# Reading a nanobody interface on a winged helix-turn-helix regulator

The surface this nanobody covers is a patch of helices, strands and loops, with hydrophobic and aromatic side chains among charged ones. It belongs to a winged helix-turn-helix transcriptional regulator from an unclassified Romboutsia. Every structure and effect described here is computed, and none comes from a binding experiment.

Target sequence: MKVNINVLGLDVNRDIDEIRIYHLIMQLIYKYDELEVSVALRELAEYTNLSLKKVRRIVDKLEQMEIIEIKRGKGKGSANTYKLKMD

Starting nanobody: QVQLQESGGGLVQAGGSLRLSCAASGHTSSLRIMGWFRQAPGKEREFVGAINLRDGSTSYADSVKDRFTISRDNAKNTVYLEMNNLKPEDTAVYYCAAGLFVLEGKDPWKYYDYWGQGTQVTVSS

Folding the sequences together gives this model.
């Protein structure tokens, strides 16, 4: 798998929580041998011990940085589907 | 590193009730979800229902939603499947499964990391 160079825009001190969320998404995708993973924001928040509001901002930031792709779930509380964005 | 043991299967007449148990042992603190699947002879494995181990929320397949209930005893890492108003089509081997993550997808069995040996449930007419 190639490393997406946009990940280099994350600073290890300033963006530690972004790096943690990205790592979890990557881990889930590879653990289950999938091209994508569907998981609710609340589950991501619980696994990382971050607030739901912060996790929402982080996944939006990772999408804006073209690190991940997001297919939004339908309705409140629905799982989003995440893919790693390739170069 | 986690072992699951089902019990409580058996023969029951249609309309009857049965309660299955699944005891988890080993490194159980990392488990986030436990669920029940079933497989009838000549058919594919079917999702029955699951319980989120953190908040206790449950989900069920449509075919069992009004008849089956999943509950949990956190002190013993045991989950139960209470089956009521049993029908001959409920006849199957019932499997307990446990997962490290709560995920969604087309084939929900893929997201369970540990599996029991299964227990036979037979519903006679």

Numbering runs sequentially along each chain and follows no antibody scheme. Each trial makes one mutation in the binder and is compared with the parent, the best design up to that point.

## Trial 1

Binder Arg54, in CDR2, rests against target Glu46. What does arginine 54 to lysine do?

Prediction: The mutation is predicted to be neutral, and the parent stays. Lysine adds a salt bridge to Glu46, but binder Arg32 leaves target Tyr47, so gain and loss may cancel.

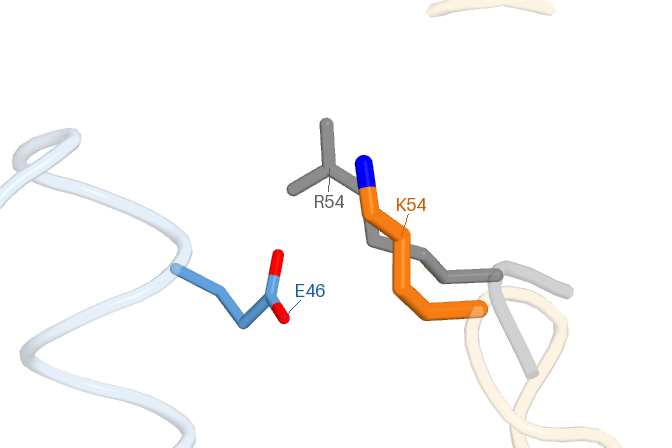
Arginine 54 to lysine beside Glu46, with the old side chain gray, the new one orange and target residues blue. The close-ups each come from a single predicted structure, whose polar contacts are dashed; the text counts only contacts that most of the models share.

## Trial 2

Binder Asp55, also in CDR2, forms a salt bridge with target Arg42. How does aspartate 55 to tyrosine fare?

Prediction: Computed binding goes up, and this design becomes the parent. Tyrosine lies against Arg42 and hydrogen-bonds to target Glu46. A neutral ring probably suits this spot because it can cover arginine without bringing negative charge near the glutamates.

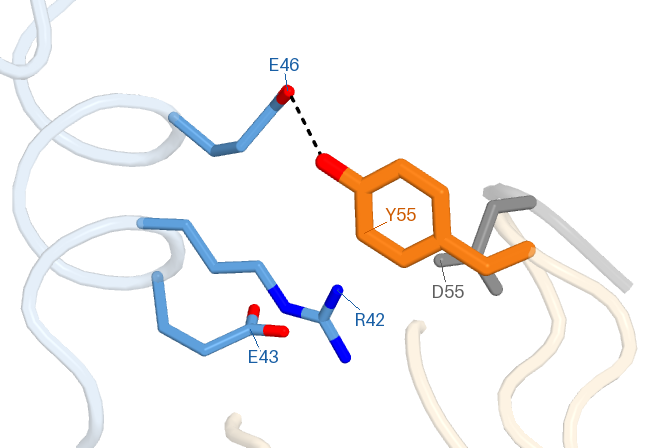
Aspartate 55 to tyrosine, with target Arg42, Glu43 and Glu46.

## Trial 3

In CDR3, binder Phe101 contacts target Leu28, Lys31, Tyr32 and Tyr47. What follows from phenylalanine 101 to aspartate?

Prediction: The change is predicted to be tolerated, without displacing the parent. Aspartate still touches Leu28, pairs with Lys31 and hydrogen-bonds to both tyrosines, although binder Asp113 loses its hydrogen bond to Tyr32. The new polar contacts plausibly make up for the missing ring.

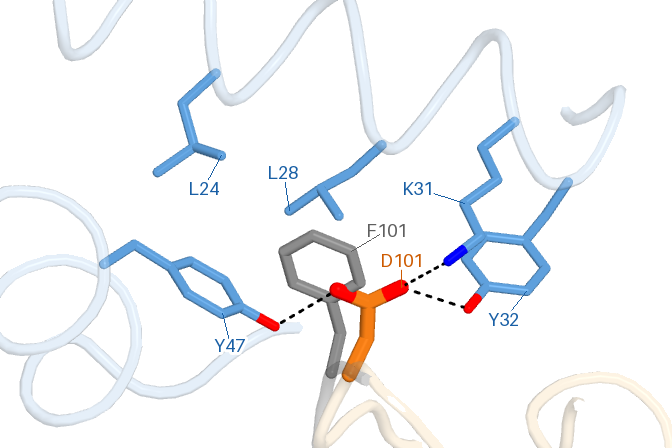
Phenylalanine 101 to aspartate, with target Leu28, Lys31, Tyr32 and Tyr47.

## Trial 4

Binder Tyr111, in CDR3, packs against target Tyr32. What is the effect of tyrosine 111 to arginine?

Prediction: The calculation disfavors it. Arginine only grazes Tyr32, and the hydrogen bond from binder Asn52 to target Glu43 disappears. A flexible, charged chain seems a poor substitute for a ring here.

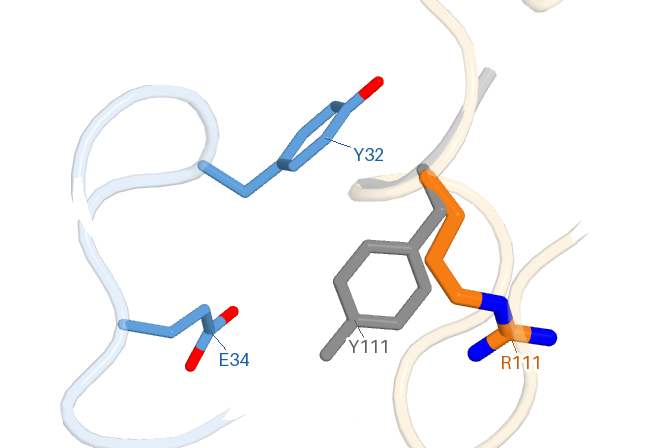
Tyrosine 111 to arginine, with target Tyr32 and Glu34.

## Trial 5

Starting from the same contact with target Tyr32, what about tyrosine 111 to phenylalanine?

Prediction: Computed binding is essentially unchanged, so Tyr111 stays. Phenylalanine keeps the packing, suggesting that the ring matters more than the hydroxyl in this parent.

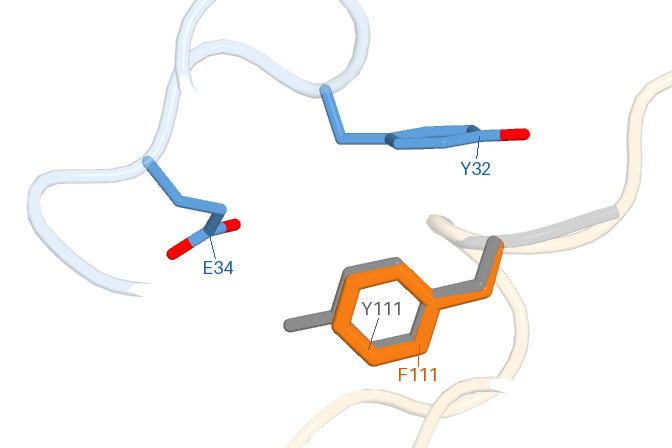
Tyrosine 111 to phenylalanine, with target Tyr32 and Glu34.

## Trial 6

Binder Val102, in CDR3, touches target Glu43, and its backbone hydrogen-bonds to target Tyr47. How does valine 102 to phenylalanine turn out?

Prediction: It is predicted to be severely damaging. No reliable binding arrangement emerges, so there are no contacts to interpret. The ring may simply be too large for the space.

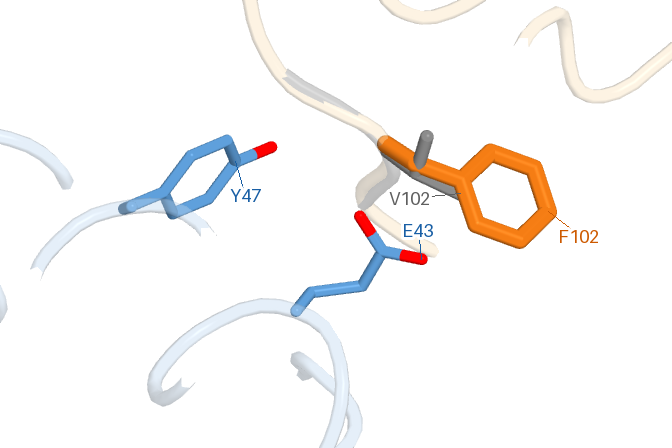
Valine 102 to phenylalanine, with target Glu43 and Tyr47.

## Trial 7

Given those same links to target Glu43 and Tyr47, what does valine 102 to proline do?

Prediction: The mutation is computed to be unfavorable. Proline still touches Glu43, but the hydrogen bond to Tyr47 is gone, and contacts shift around binder Arg32 and Phe101. Proline has no backbone NH and restricts the loop, either of which could explain the loss.

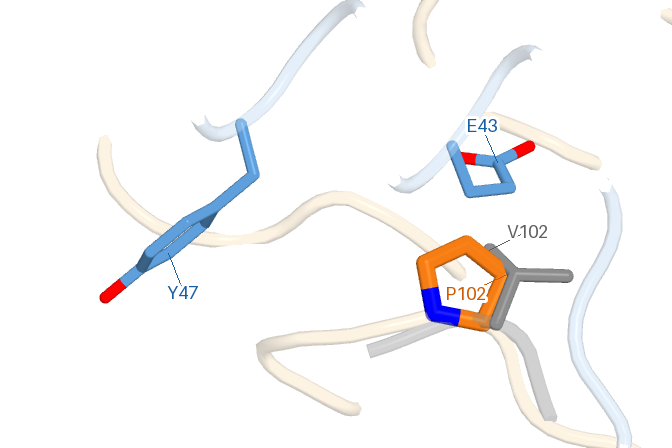
Valine 102 to proline, with target Glu43 and Tyr47.

## Trial 8

Binder Phe101 sits among target Leu28, Lys31, Tyr32 and Tyr47. What comes of phenylalanine 101 to isoleucine?

Prediction: Computed binding goes down. Isoleucine touches Leu28, Tyr47 and target Glu43 but misses Lys31 and Tyr32, while the backbone hydrogen bond of binder Val102 moves from Tyr47 to Glu43. Hydrophobicity alone is apparently not enough.

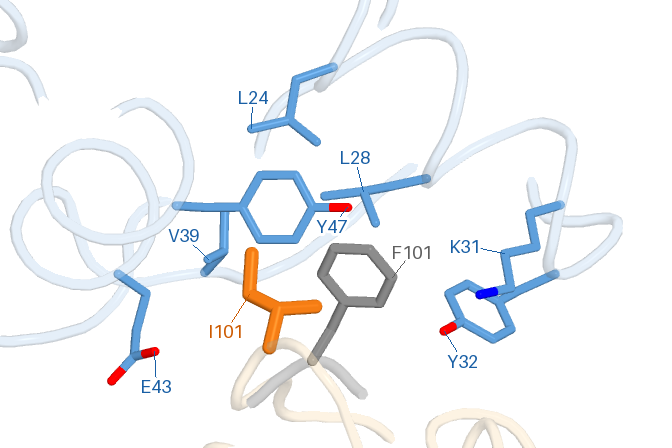
Phenylalanine 101 to isoleucine, with target Leu28, Lys31, Tyr32, Glu43 and Tyr47.

## Trial 9

In CDR1, binder Arg32 lies against target Tyr47. What is expected of arginine 32 to isoleucine?

Prediction: This is predicted to be deleterious. Isoleucine leaves Tyr47 and merely brushes target Glu43, which loses its hydrogen bond with binder Asn52. Arginine's reach and positive charge probably suit this acidic stretch better.

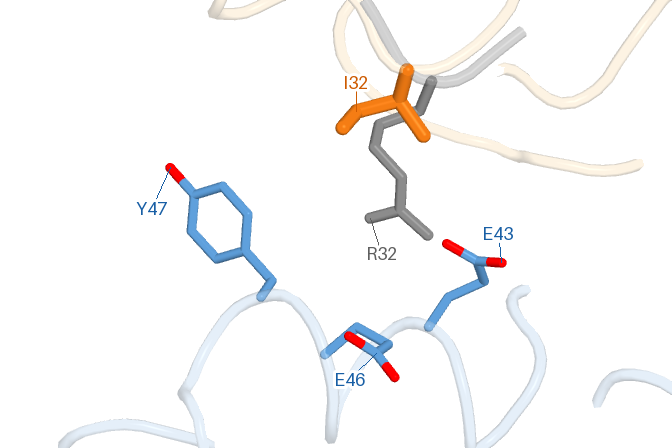
Arginine 32 to isoleucine, with target Glu43, Glu46 and Tyr47.

## Trial 10

The ring of binder Tyr111 meets target Tyr32. What happens with tyrosine 111 to alanine?

Prediction: The calculation strongly disfavors it. Alanine hardly reaches Tyr32, and binder Asn52, Val102 and Asp113 all lose hydrogen bonds to the target. The ring may help position the wider interface.

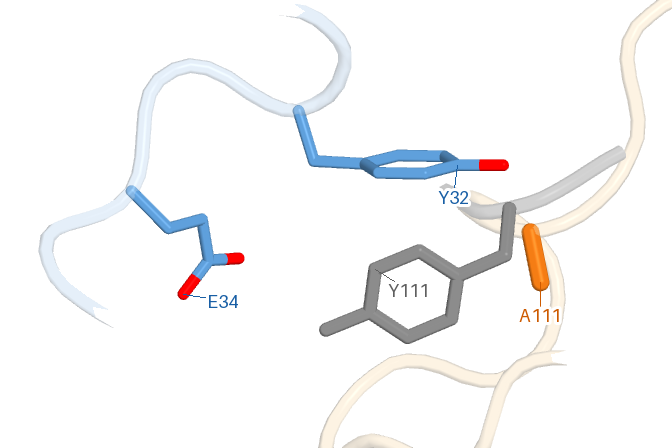
Tyrosine 111 to alanine, with target Tyr32 and Glu34.

## Trial 11

Binder Phe101 spans target Leu28, Lys31, Tyr32 and Tyr47. How does phenylalanine 101 to tyrosine compare?

Prediction: The mutation is predicted to be beneficial and joins Tyr55 in the new parent. Tyrosine keeps the same partners, and binder Asp113 gains packing against Tyr32. No hydrogen bond appears for the hydroxyl, so the contacts only partly explain the gain.

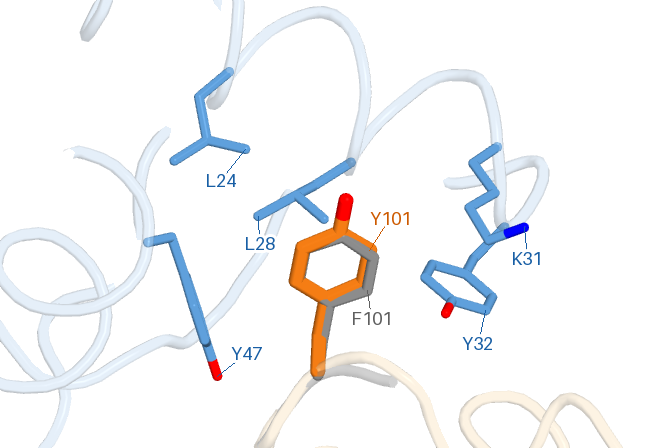
Phenylalanine 101 to tyrosine, with target Leu28, Lys31, Tyr32 and Tyr47.

## Trial 12

In this parent, binder Arg32 forms a salt bridge with target Glu46 and leans on target Tyr47. What does arginine 32 to serine do?

Prediction: It is computed to be highly unfavorable, and the complex cannot be modelled with confidence. Serine presumably lacks both the length and the charge for those contacts.

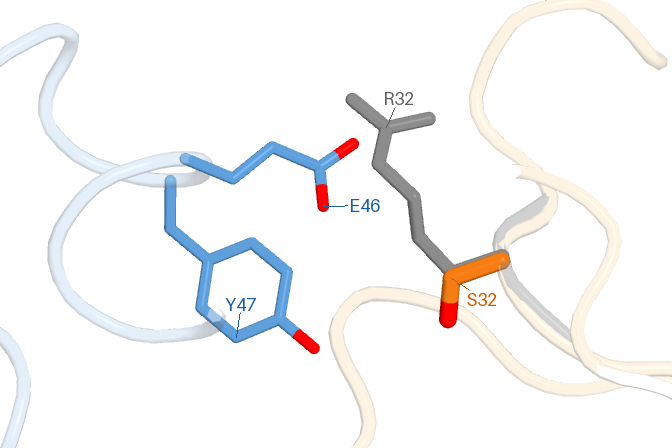
Arginine 32 to serine, overlaid on the parent's pose, with target Glu46 and Tyr47.

## Trial 13

Binder Tyr101 packs against target Leu28, Lys31, Tyr32 and Tyr47. What is the effect of tyrosine 101 to asparagine?

Prediction: Computed binding goes down sharply. Asparagine keeps only a contact with Leu28 and a hydrogen bond to Tyr32. Unlike the similarly sized aspartate, it cannot form a salt bridge with Lys31, which may leave the lost ring uncompensated.

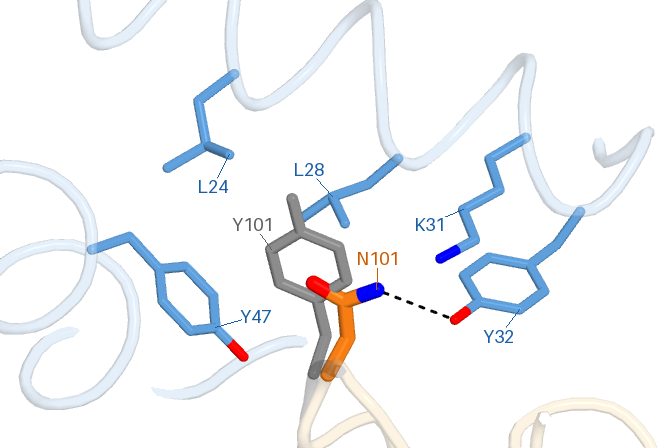
Tyrosine 101 to asparagine, with target Leu28, Lys31, Tyr32 and Tyr47.

## Trial 14

Binder Leu103, in CDR3, touches target Tyr32 and the strand residues Val37 and Val39. How does leucine 103 to valine fare?

Prediction: The change is predicted to be damaging. Valine keeps these partners, but binder Tyr101, Glu104 and Tyr111 lose packing against target Tyr32, Ala79 and Glu34, respectively. The shorter side chain may seat the loop differently.

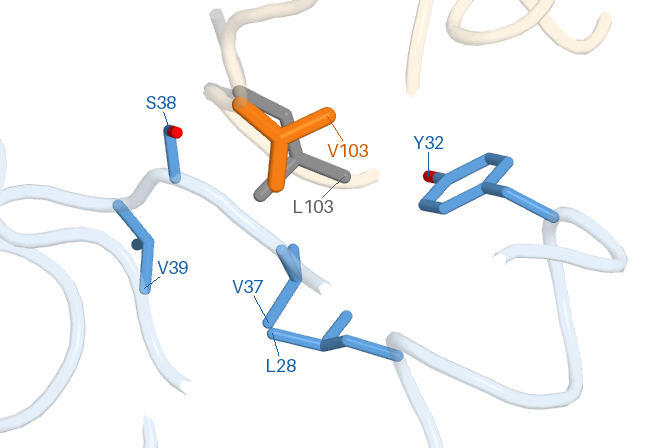
Leucine 103 to valine, with target Tyr32, Val37 and Val39.

## Trial 15

With binder Tyr101 touching target Leu28, Lys31, Tyr32 and Tyr47, what follows from tyrosine 101 to tryptophan?

Prediction: Tryptophan is heavily disfavored by the calculation. It gains target Leu24 but gives up Lys31 and Tyr32, and binder Asn52 and Val102 lose their hydrogen bonds to the target. The larger ring probably fits only by shifting the interface.

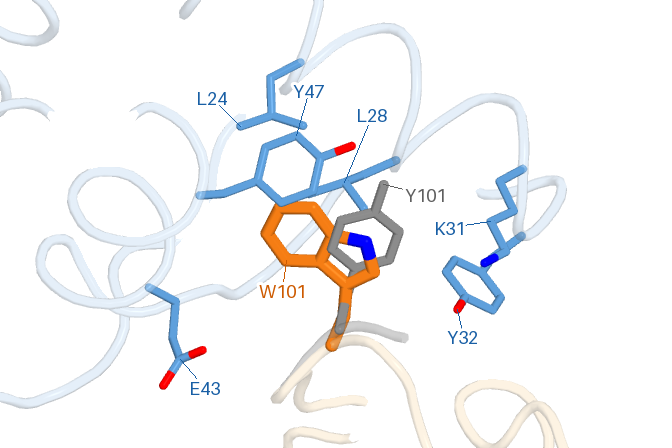
Tyrosine 101 to tryptophan, with target Leu24, Leu28, Lys31, Tyr32 and Tyr47.

## Trial 16

Binder Tyr111 now packs against target Tyr32 and Glu34, and hydrogen-bonds to the latter. What does tyrosine 111 to alanine do in this parent?

Prediction: It is again predicted to be strongly deleterious. Alanine loses Glu34 and scarcely meets Tyr32. Binder Leu103 and Lys110 pick up contacts while others vanish, and the rearrangement apparently cannot replace the ring.

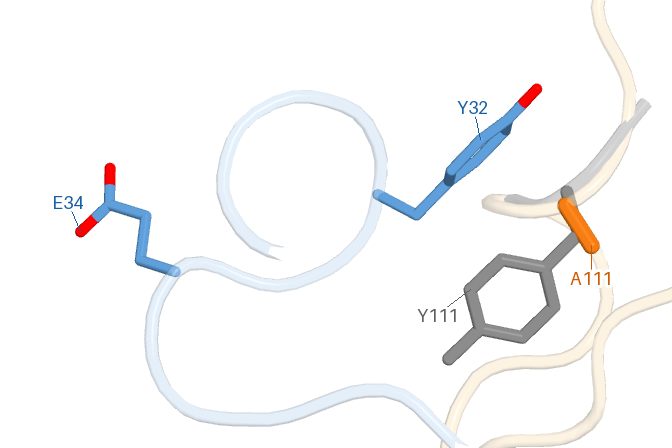
Tyrosine 111 to alanine in the Tyr101 parent, with target Tyr32 and Glu34.

## Trial 17

Binder Tyr101 bridges target Leu28, Lys31, Tyr32 and Tyr47. What comes of tyrosine 101 to proline?

Prediction: Computed binding drops steeply, and the binder finds no dependable placement. Proline removes the aromatic ring and may also distort CDR3.

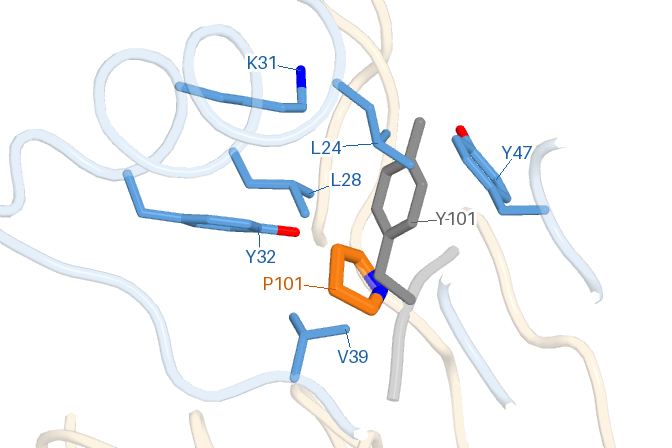
Tyrosine 101 to proline, with target Leu28, Lys31, Tyr32 and Tyr47.

## Trial 18

In the current parent, binder Tyr55 packs against target Arg42 and no longer hydrogen-bonds to target Glu46. How does tyrosine 55 to phenylalanine turn out?

Prediction: The mutation is predicted to be advantageous and is kept. Phenylalanine lies against both Arg42 and Glu46. The ring likely supplies the benefit at this position, with the hydroxyl dispensable.

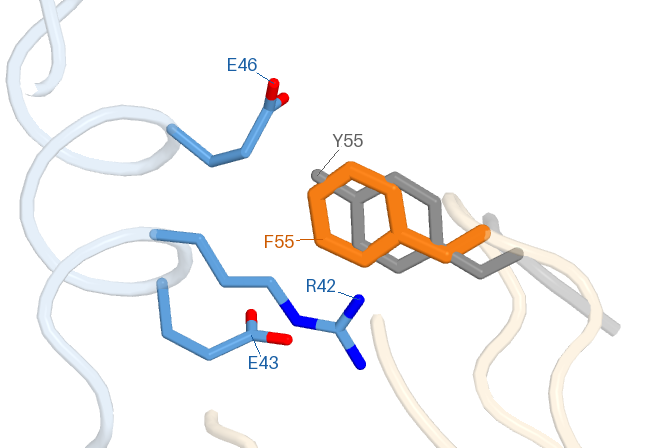
Tyrosine 55 to phenylalanine, with target Arg42, Glu43 and Glu46.

## What this target wants

The best design carries aspartate 55 to phenylalanine and phenylalanine 101 to tyrosine. Its predicted binding is far better than the starting nanobody's, and its interface is modelled with confidence.

Final nanobody: QVQLQESGGGLVQAGGSLRLSCAASGHTSSLRIMGWFRQAPGKEREFVGAINLRFGSTSYADSVKDRFTISRDNAKNTVYLEMNNLKPEDTAVYYCAAGLYVLEGKDPWKYYDYWGQGTQVTVSS

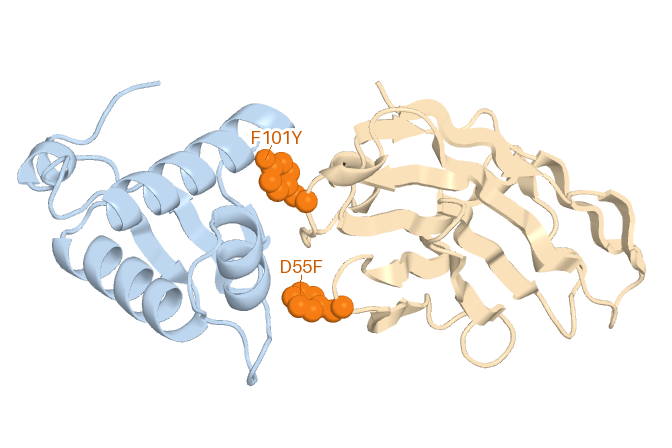
The final complex, with the target pale blue, the binder pale orange and side chains that differ from the start as orange spheres.

The predictions favor a CDR3 that surrounds target Tyr32. Binder position 101 does best with tyrosine, and the variants that hold up there all engage target Leu28, Lys31, Tyr32 and Tyr47. Position 111 prefers an aromatic ring, 103 prefers leucine to valine, and 102 prefers valine, with its backbone hydrogen bond to target Tyr47.

Along the target's Arg42 to Tyr47 stretch, the calculations favor phenylalanine at binder position 55 and arginine at 32, and accept arginine or lysine at 54. The final model also pairs binder Asn52, Glu104, Lys110 and Asp113 with target Glu43, Ser38, Glu34 and Lys31, respectively, though no trial mutates these positions.

The predictions advise against proline at binder positions 101 and 102, tryptophan, isoleucine or asparagine at 101, phenylalanine at 102, shorter uncharged side chains at 32, and loss of the ring at 111.